A binder for this acetyltransferase from Idiomarinaceae has to cover a chemically mixed surface. Hydrophobic side chains from helices, strands and a loop lie among charged residues and exposed backbone, so the problem is to bury the greasy parts without leaving polar groups short of partners. All structures and outcomes here come from a structure prediction model, and real binding may differ.

The target, which may be one domain of the enzyme: MNIRFAKAADMPALTALEYQHYEAEGYPSAFLFQAYRQWPRMFWVAQTNREICGYVLAAPGEAKNEAWIMSALIGADYRGQGVGSILLQHALEELVSQGFKSIQLSVAPENTNALKLYEKLGFVIAERKDNYLGIGEHRVIMCFNASFSTCSNNA

The starting minibinder, of 63 residues: MKRYETQDELKAAGAAALERADRLYRRGEITEEQRDQIFRKVVIAFLRANASDREVDFDALFN

The predicted pose of the binder on its target:
Amino acid sequence: MNIRFAKAADMPALTALEYQHYEAEGYPSAFLFQAYRQWPRMFWVAQTNREICGYVLAAPGEAKNEAWIMSALIGADYRGQGVGSILLQHALEELVSQGFKSIQLSVAPENTNALKLYEKLGFVIAERKDNYLGIGEHRVIMCFNASFSTCSNNA
Amino acid sequence: MKRYETQDELKAAGAAALERADRLYRRGEITEEQRDQIFRKVVIAFLRANASDREVDFDALFN
């Protein structure tokens, strides 16, 4: 398995992967192409034998040196094999090397497998938000703090 | 080289290394750019150690 930056030629396969998992709620091709154009060095794919196993997309957040993991998706045939952990570890190392100090994501609180995965990678729960994406759409915001707490306040 | 039993202990050791780098900068012994480079090295070392056996020598990053 090889982890690399996404290429424009990957976007049709990634769109199909989104549709297979999320159907109409998945990211459309136009979004993935635009994200690739804007953030080509924050978009990674895992590949084996010319087949895309999954991807991670990140983008800059509101604050300076803040990034958000916008999407992390592993193909059904590759789940439960550590691909997600390897991809996310790679993305975190890359984002830190690029100078990001804070890396955030949101996850449904009932998604206990994802919560455990992110905690294992070094994320912590930063906030719990009820109805974050609409009524009944609760989210847990998790953060990886690349600078660790220092001698500033509330550490 | 030291092995840490928990992720929290490893984070605390990383944080101490960041404080050491910031102290060197405040004393004028390294530049801001050099401090920030050490910061990135420390965090990447944390990520790699945390993904394996939590064994790391943060002091080795202060060349």
């Amino acid at each position: 398995m090889n982890i690399r930056f996404a290429k424009a030629a990957d976007m049709p396969a990634l769109t199909a992967l989104e549709y297979q998992h999320y159907e109409a709620e998945g990211y459309p091709s136009a979004f993935l192409f635009q994200a690739y154009r804007q953030w080509p060095r924050m978009f990674w794919v895992a590949q084996t034998n010319r087949e895309i196993c999954g991807y991670v997309l990140a983008a800059p957040g509101e604050a300076k040196n803040e990034a958000w993991i916008m999407s992390a998706l592993i193909g059904a045939d590759y789940r439960g094999q550590g691909v997600g952990s390897i991809l996310l570890q790679h993305a975190l190392e890359e984002l830190v090397s690029q100078g990001f100090k804070s890396i955030q994501l949101s996850v449904a609180p009932e998604n206990t497998n994802a919560l455990k995965l992110y905690e294992k990678l070094g994320f912590v729960i930063a906030e719990r938000k009820d109805n974050y994406l609409g009524i009944g759409e609760h989210r847990v915001i998790m953060c990886f703090n690349a600078s660790f707490s220092t001698c500033s306040n509330n550490a | 080289m030291k092995r840490y039993e928990t992720q929290d202990e490893l984070k605390a050791a990383g944080a101490a290394a960041l404080e050491r780098a910031d102290r060197l900068y405040r004393r004028g012994e390294i530049t801001e750019e050099q401090r920030d480079q050490i910061f990135r090295k420390v965090v990447i070392a944390f990520l790699r150690a945390n993904a394996s056996d939590r064994e790391v020598d943060f002091d080795a990053l202060f060349n």

At the start, the binder's first helix offers Gln7 and Lys11 to the target's backbone, at Glu119, Lys120 and Gly122, and lays Ala15 and Leu18 against the target's Phe148. In its second helix, Val43, Ile44, Phe46 and Leu47 cover a patch that includes the target's Leu92, Val96 and Phe144. The binder's Arg48 forms a salt bridge with the target's Glu93, and its Asn50 hydrogen-bonds to the backbone of the target's Lys120. Each candidate is one mutation of the running best, initially this design, and is compared with it. Mutated positions are always the binder's.

The first candidate is R3T, in the N-terminal loop, where Arg3 has no lasting contact with the target. It is a far poorer predicted binder, and the model can no longer place it with confidence. The contacts do not explain this, although the arginine might support the binder's own structure.

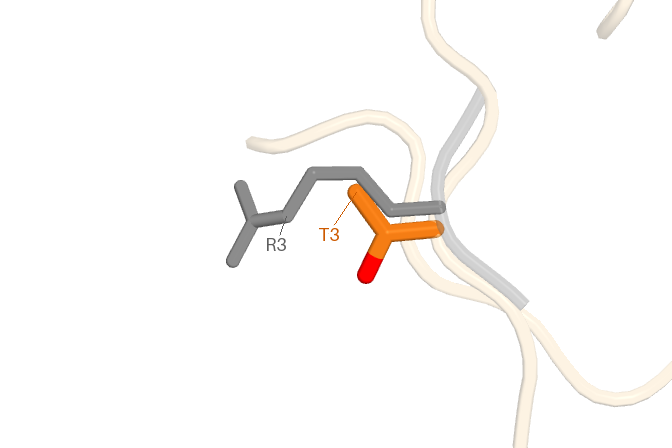
R3T overlaid on the earlier pose, with no target residue near enough to draw; close-ups show the old side chain in gray, the new one in orange and target residues in blue. Here and below, any dashes link polar atoms that lie close in one sampled model; the description keeps to bonds found in a majority of the models.

A15V enlarges a first-helix alanine that rests against the target's Phe148. The modelled interaction gets much weaker, and no reliable complex emerges. Valine branches close to the backbone and favors helices less than alanine does, so it may crowd the ring or disturb the helix.

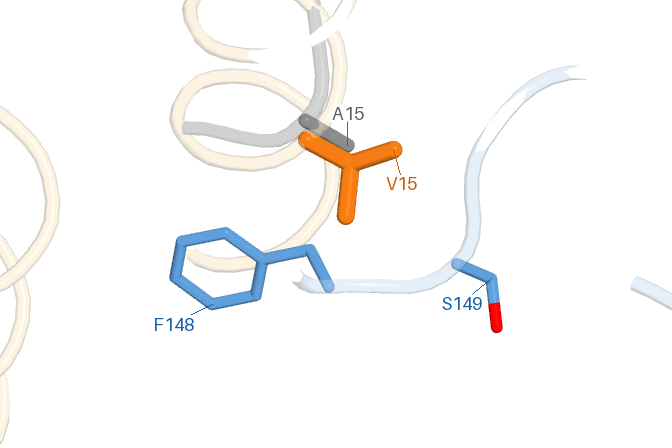
A15V overlaid on the earlier pose, beside the target's Phe148 and Ser149.

V43I adds a methylene in the second helix, where Val43 nestles among the target's Val96, Phe144, Ala146 and Phe148. This candidate is predicted to bind far worse, and its position on the target is uncertain. Since the chemistry hardly changes, the likely problem is space: valine may already fill the hollow.

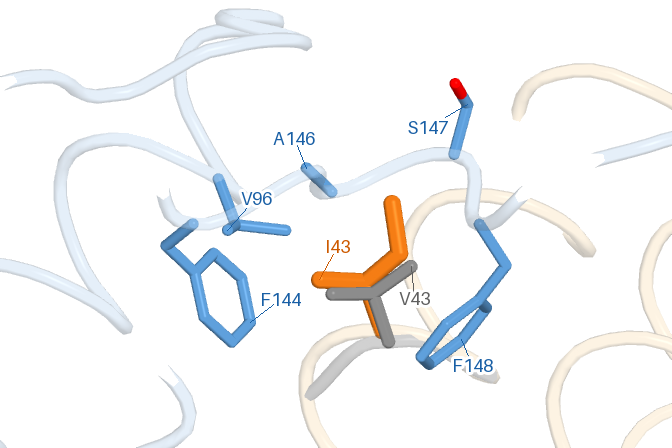
V43I overlaid on the earlier pose, with the target's Val96, Phe144, Ala146, Ser147 and Phe148.

D53N swaps an acid for its amide in the loop after the second helix, where Asp53 does not engage the target. The result is a better predicted binder, and it becomes the running best. Asn53 also stays clear of the target, so the contacts offer no explanation. Removing a negative charge may suit the loop itself.

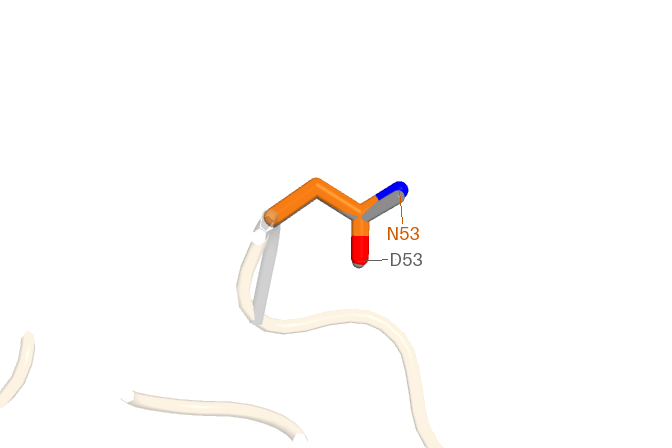
D53N, with no target residue close enough to be drawn.

R54G removes the side chain of the next loop residue, Arg54, which has no regular partner on the target. The modelled interaction gets stronger, and the mutation is carried forward with D53N. Gly54 adds no contact, so the cause is unclear. Glycine can adopt backbone angles that strain other residues, which might ease the turn.

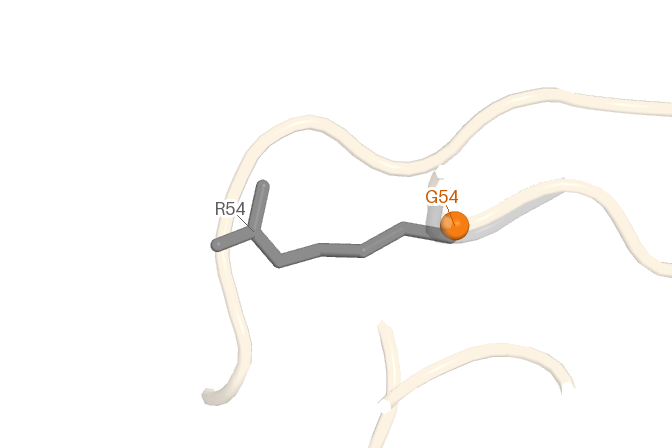
R54G, with no target residue within drawing range.

V42L lengthens a second-helix residue that, in the running best, leans on the target's Phe148. The candidate is predicted to bind much worse, with no trustworthy placement. Leucine is usually comfortable in a helix, so I suspect that its extra reach disrupts the packing around the ring.

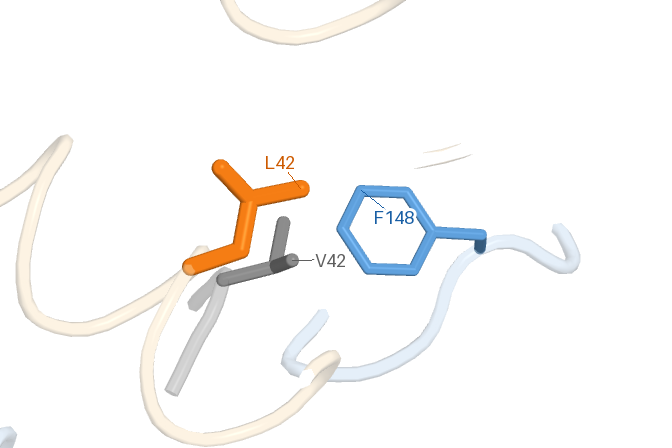
V42L beside the target's Phe148.

A51P falls at the end of the second helix, where Ala51 only grazes the target's Gln89. The modelled interaction gets far weaker, and the complex is no longer well defined. Proline lacks a backbone amide hydrogen and has a bulky ring, so it may distort or crowd the helix end, right beside the binder's Asn50.

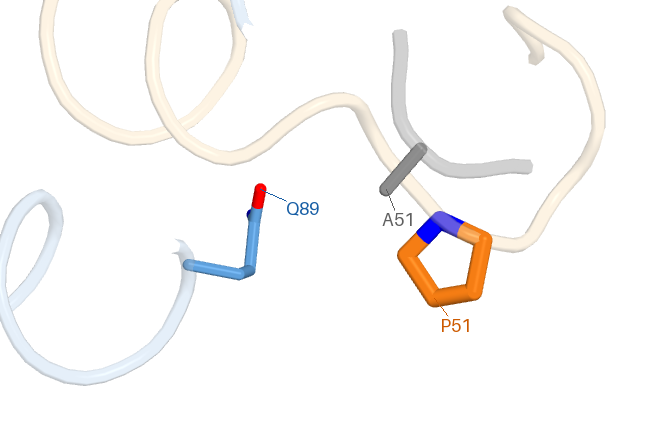
A51P overlaid on the earlier pose, near the target's Gln89.

V43K puts a charge in place of the valine that contacts the target's Val96, Phe144, Ala146 and Phe148. This is a much poorer predicted binder. Lys43 keeps Val96 and Ala146 but loses both aromatic rings. The binder's Lys11 and Val42 also lose Phe148, and Lys11 no longer hydrogen-bonds to the target's Gly122. Burying an amine is costly, but isoleucine fares badly too, which suggests a site selective for size and shape.

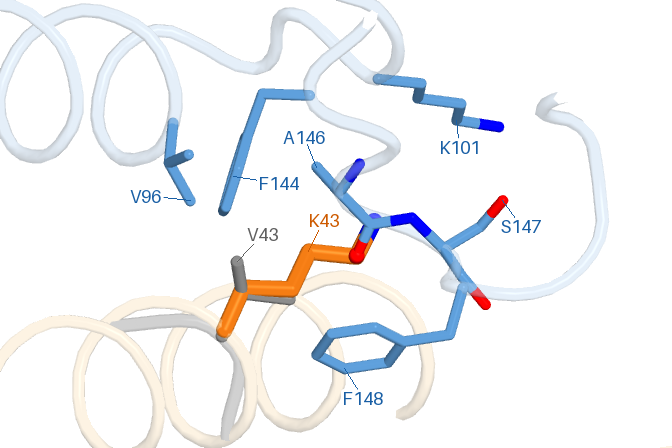
V43K among the target's Val96, Lys101, Phe144, Ala146, Ser147 and Phe148.

R40Y brings an aromatic ring to the second helix, where Arg40 lies against the target's Ser97. The candidate is predicted to bind worse. Tyr40 touches both Val96 and Ser97, and the binder's Lys11 gains packing against the target's Gly122. However, the binder's Val43 loses Phe148, and its Ile44 trades the target's Ser97 for Glu93. The rigid ring seems to shift the helix in a way that flexible arginine does not.

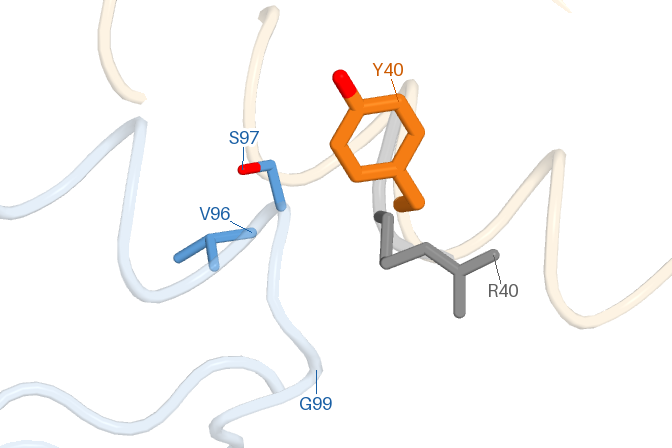
R40Y with the target's Val96, Ser97 and Gly99.

K11V shortens the first-helix lysine that hydrogen-bonds to the backbone of the target's Gly122 and runs alongside Phe148. The modelled interaction gets much weaker. Val11 still touches Phe148, but the hydrogen bond is gone. Lysine probably suits this spot because its hydrocarbon stem can meet the ring while its amine reaches a backbone carbonyl.

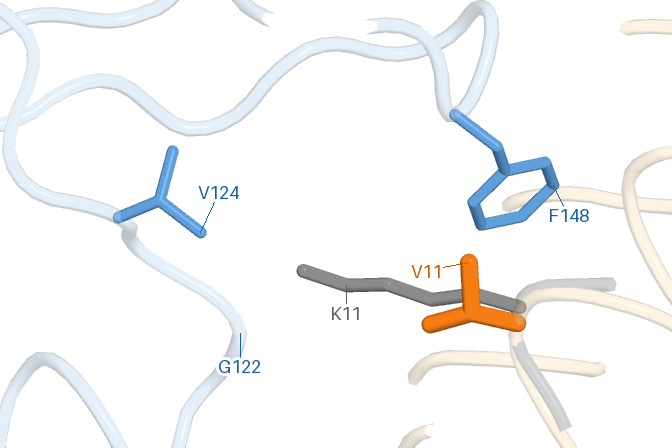
K11V with the target's Gly122, Val124 and Phe148.

A51Q places a longer, polar side chain where Ala51 just brushes the target's Gln89. It makes a far poorer predicted binder. Yet Gln51 lies against the target's Gln89 and Leu121 and hydrogen-bonds to the backbone of Lys120, so the contacts do not account for the loss. Taken with the proline result, this hints that the helix end prefers a small residue.

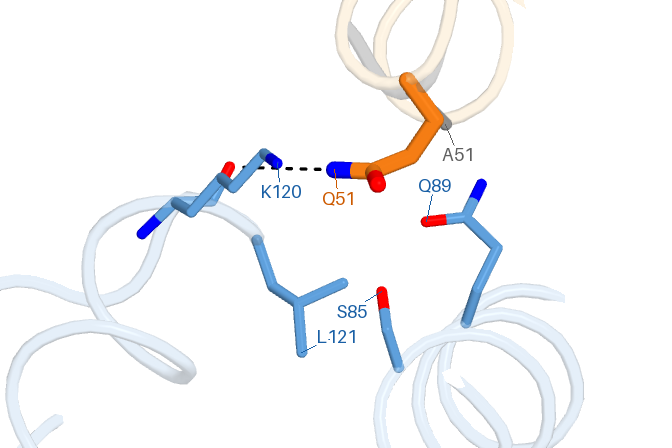
A51Q with the target's Ser85, Gln89, Lys120 and Leu121.

G14M adds a long hydrophobic side chain to the first helix, where Gly14 makes only glancing contact with the target's Phe148. The modelled interaction gets weaker. Met14 finds no lasting partner on the target, and Phe148 leaves the binder's Lys11 and Ala15 for its Glu19 and Asp22. The binder's Leu18 loses Ser147, and its Arg35 comes close to the like-charged Lys101 of the target. Methionine may take up room that the ring needs, pushing it along the helix.

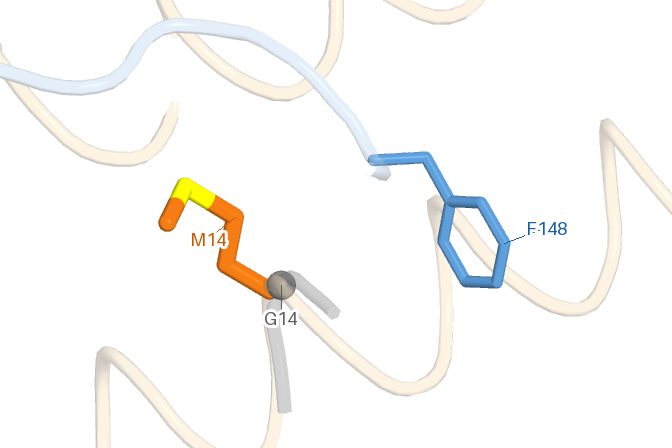
G14M next to the target's Phe148.

F39E replaces a second-helix phenylalanine that has no consistent contact with the target. This candidate is predicted to bind better, and F39E joins D53N and R54G in the running best. Glu39 forms a salt bridge with the target's Lys101, while the binder's Val42 loses touch with Phe148. Giving that lysine an opposite charge appears to outweigh the lost packing.

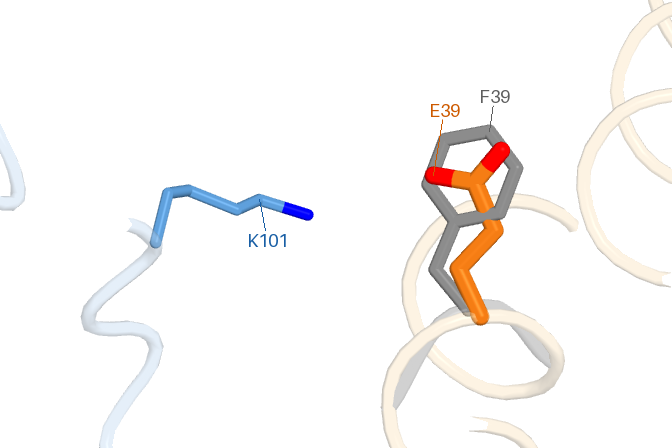
F39E with the target's Lys101.

L18S puts a small polar residue in the first helix, where Leu18 covers the target's Ser147 and Phe148. The result is a poorer predicted binder. Ser18 touches Phe148 and Ser149 but not Ser147, and the binder's Val42 regains Phe148. Serine probably shields the ring less well than leucine, and it is also a weaker helix former.

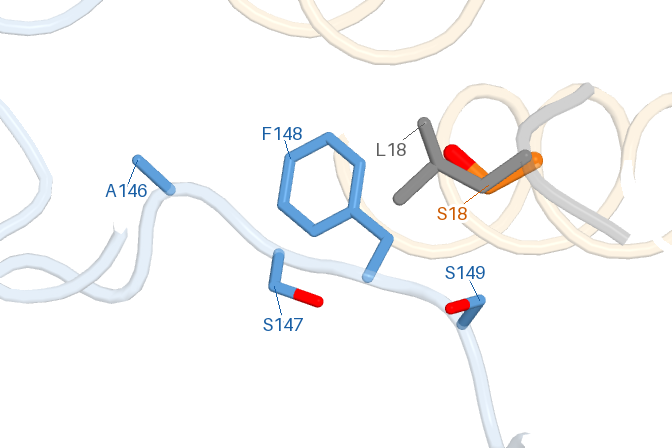
L18S with the target's Ala146, Ser147, Phe148 and Ser149.

I44M exchanges a branched side chain for a flexible one in the second helix, where Ile44 sits on the target's Val96 and Ser97. The modelled interaction gets weaker. Met44 leaves both for the target's Glu93, although the binder's Leu47 picks up Val96. Compact isoleucine likely fits the surface of this target helix more closely.

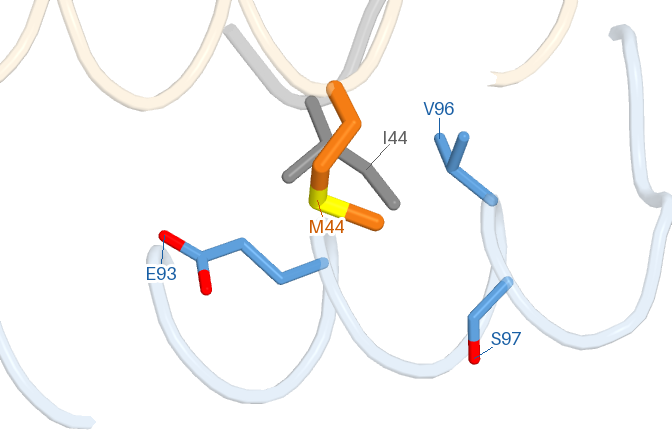
I44M with the target's Glu93, Val96 and Ser97.

R40F substitutes phenylalanine for the arginine, which in the running best contacts the target's Val96 and Ser97. It is predicted to bind far worse, and the model settles on no dependable arrangement. As with tyrosine, a rigid ring seems ill suited here. The larger loss may reflect the absence of any polar tip to face the solvent.

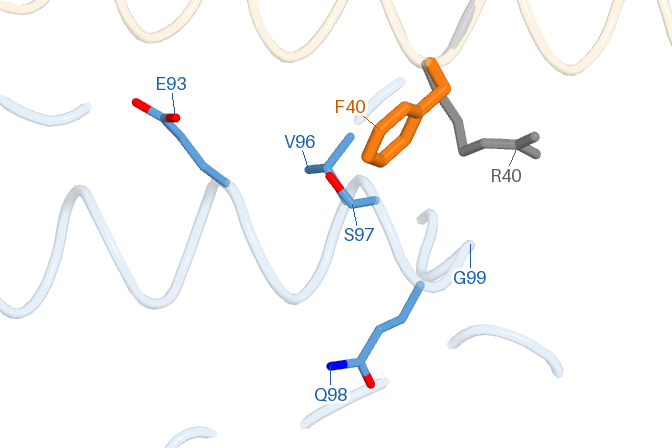
R40F overlaid on the earlier pose, with the target's Glu93, Val96, Ser97, Gln98 and Gly99.

The best design overall carries F39E, D53N and R54G. It is a far better predicted binder than the starting design, and its interface is modelled with confidence.

Its sequence: MKRYETQDELKAAGAAALERADRLYRRGEITEEQRDQIERKVVIAFLRANASNGEVDFDALFN

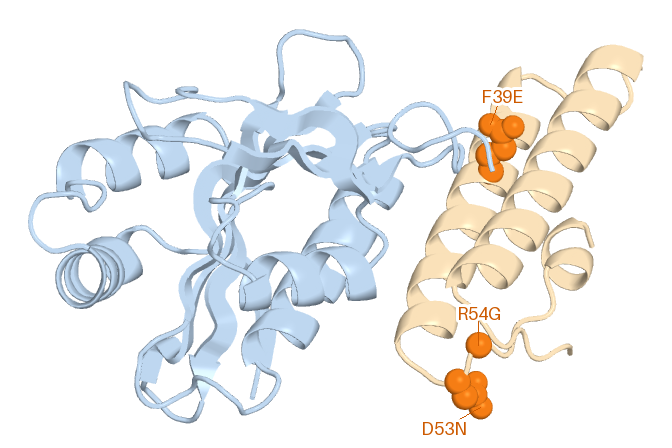
The final complex, with the target in pale blue, the binder in pale orange and the side chains that differ from the start as orange spheres.

For this target, the predictions favor closely fitted hydrophobic side chains against Val96, Phe144 and Phe148. On the binder, that means valine at 42 and 43, isoleucine at 44 and leucine at 18, with glycine at 14 and alanine at 15 leaving room for Phe148. The binder's Phe46 and Leu47 complete this core, though neither is varied here.

Around the core, the predictions favor a lysine at binder position 11 that reaches the backbone of the target's Gly122, an acid at 39 opposite the target's Lys101, and arginine over an aromatic ring at 40. The hydrogen bonds from the binder's Gln7 and Asn50 and the salt bridge from its Arg48 persist in the final design, but their value is untested. Away from the interface, Arg3, Asn53 and Gly54 are preferred for reasons the contacts do not reveal. The predictions argue against extra bulk at 14, 15, 42 and 43, a positive charge at 43, and proline or glutamine at 51, even where the mutation adds contacts.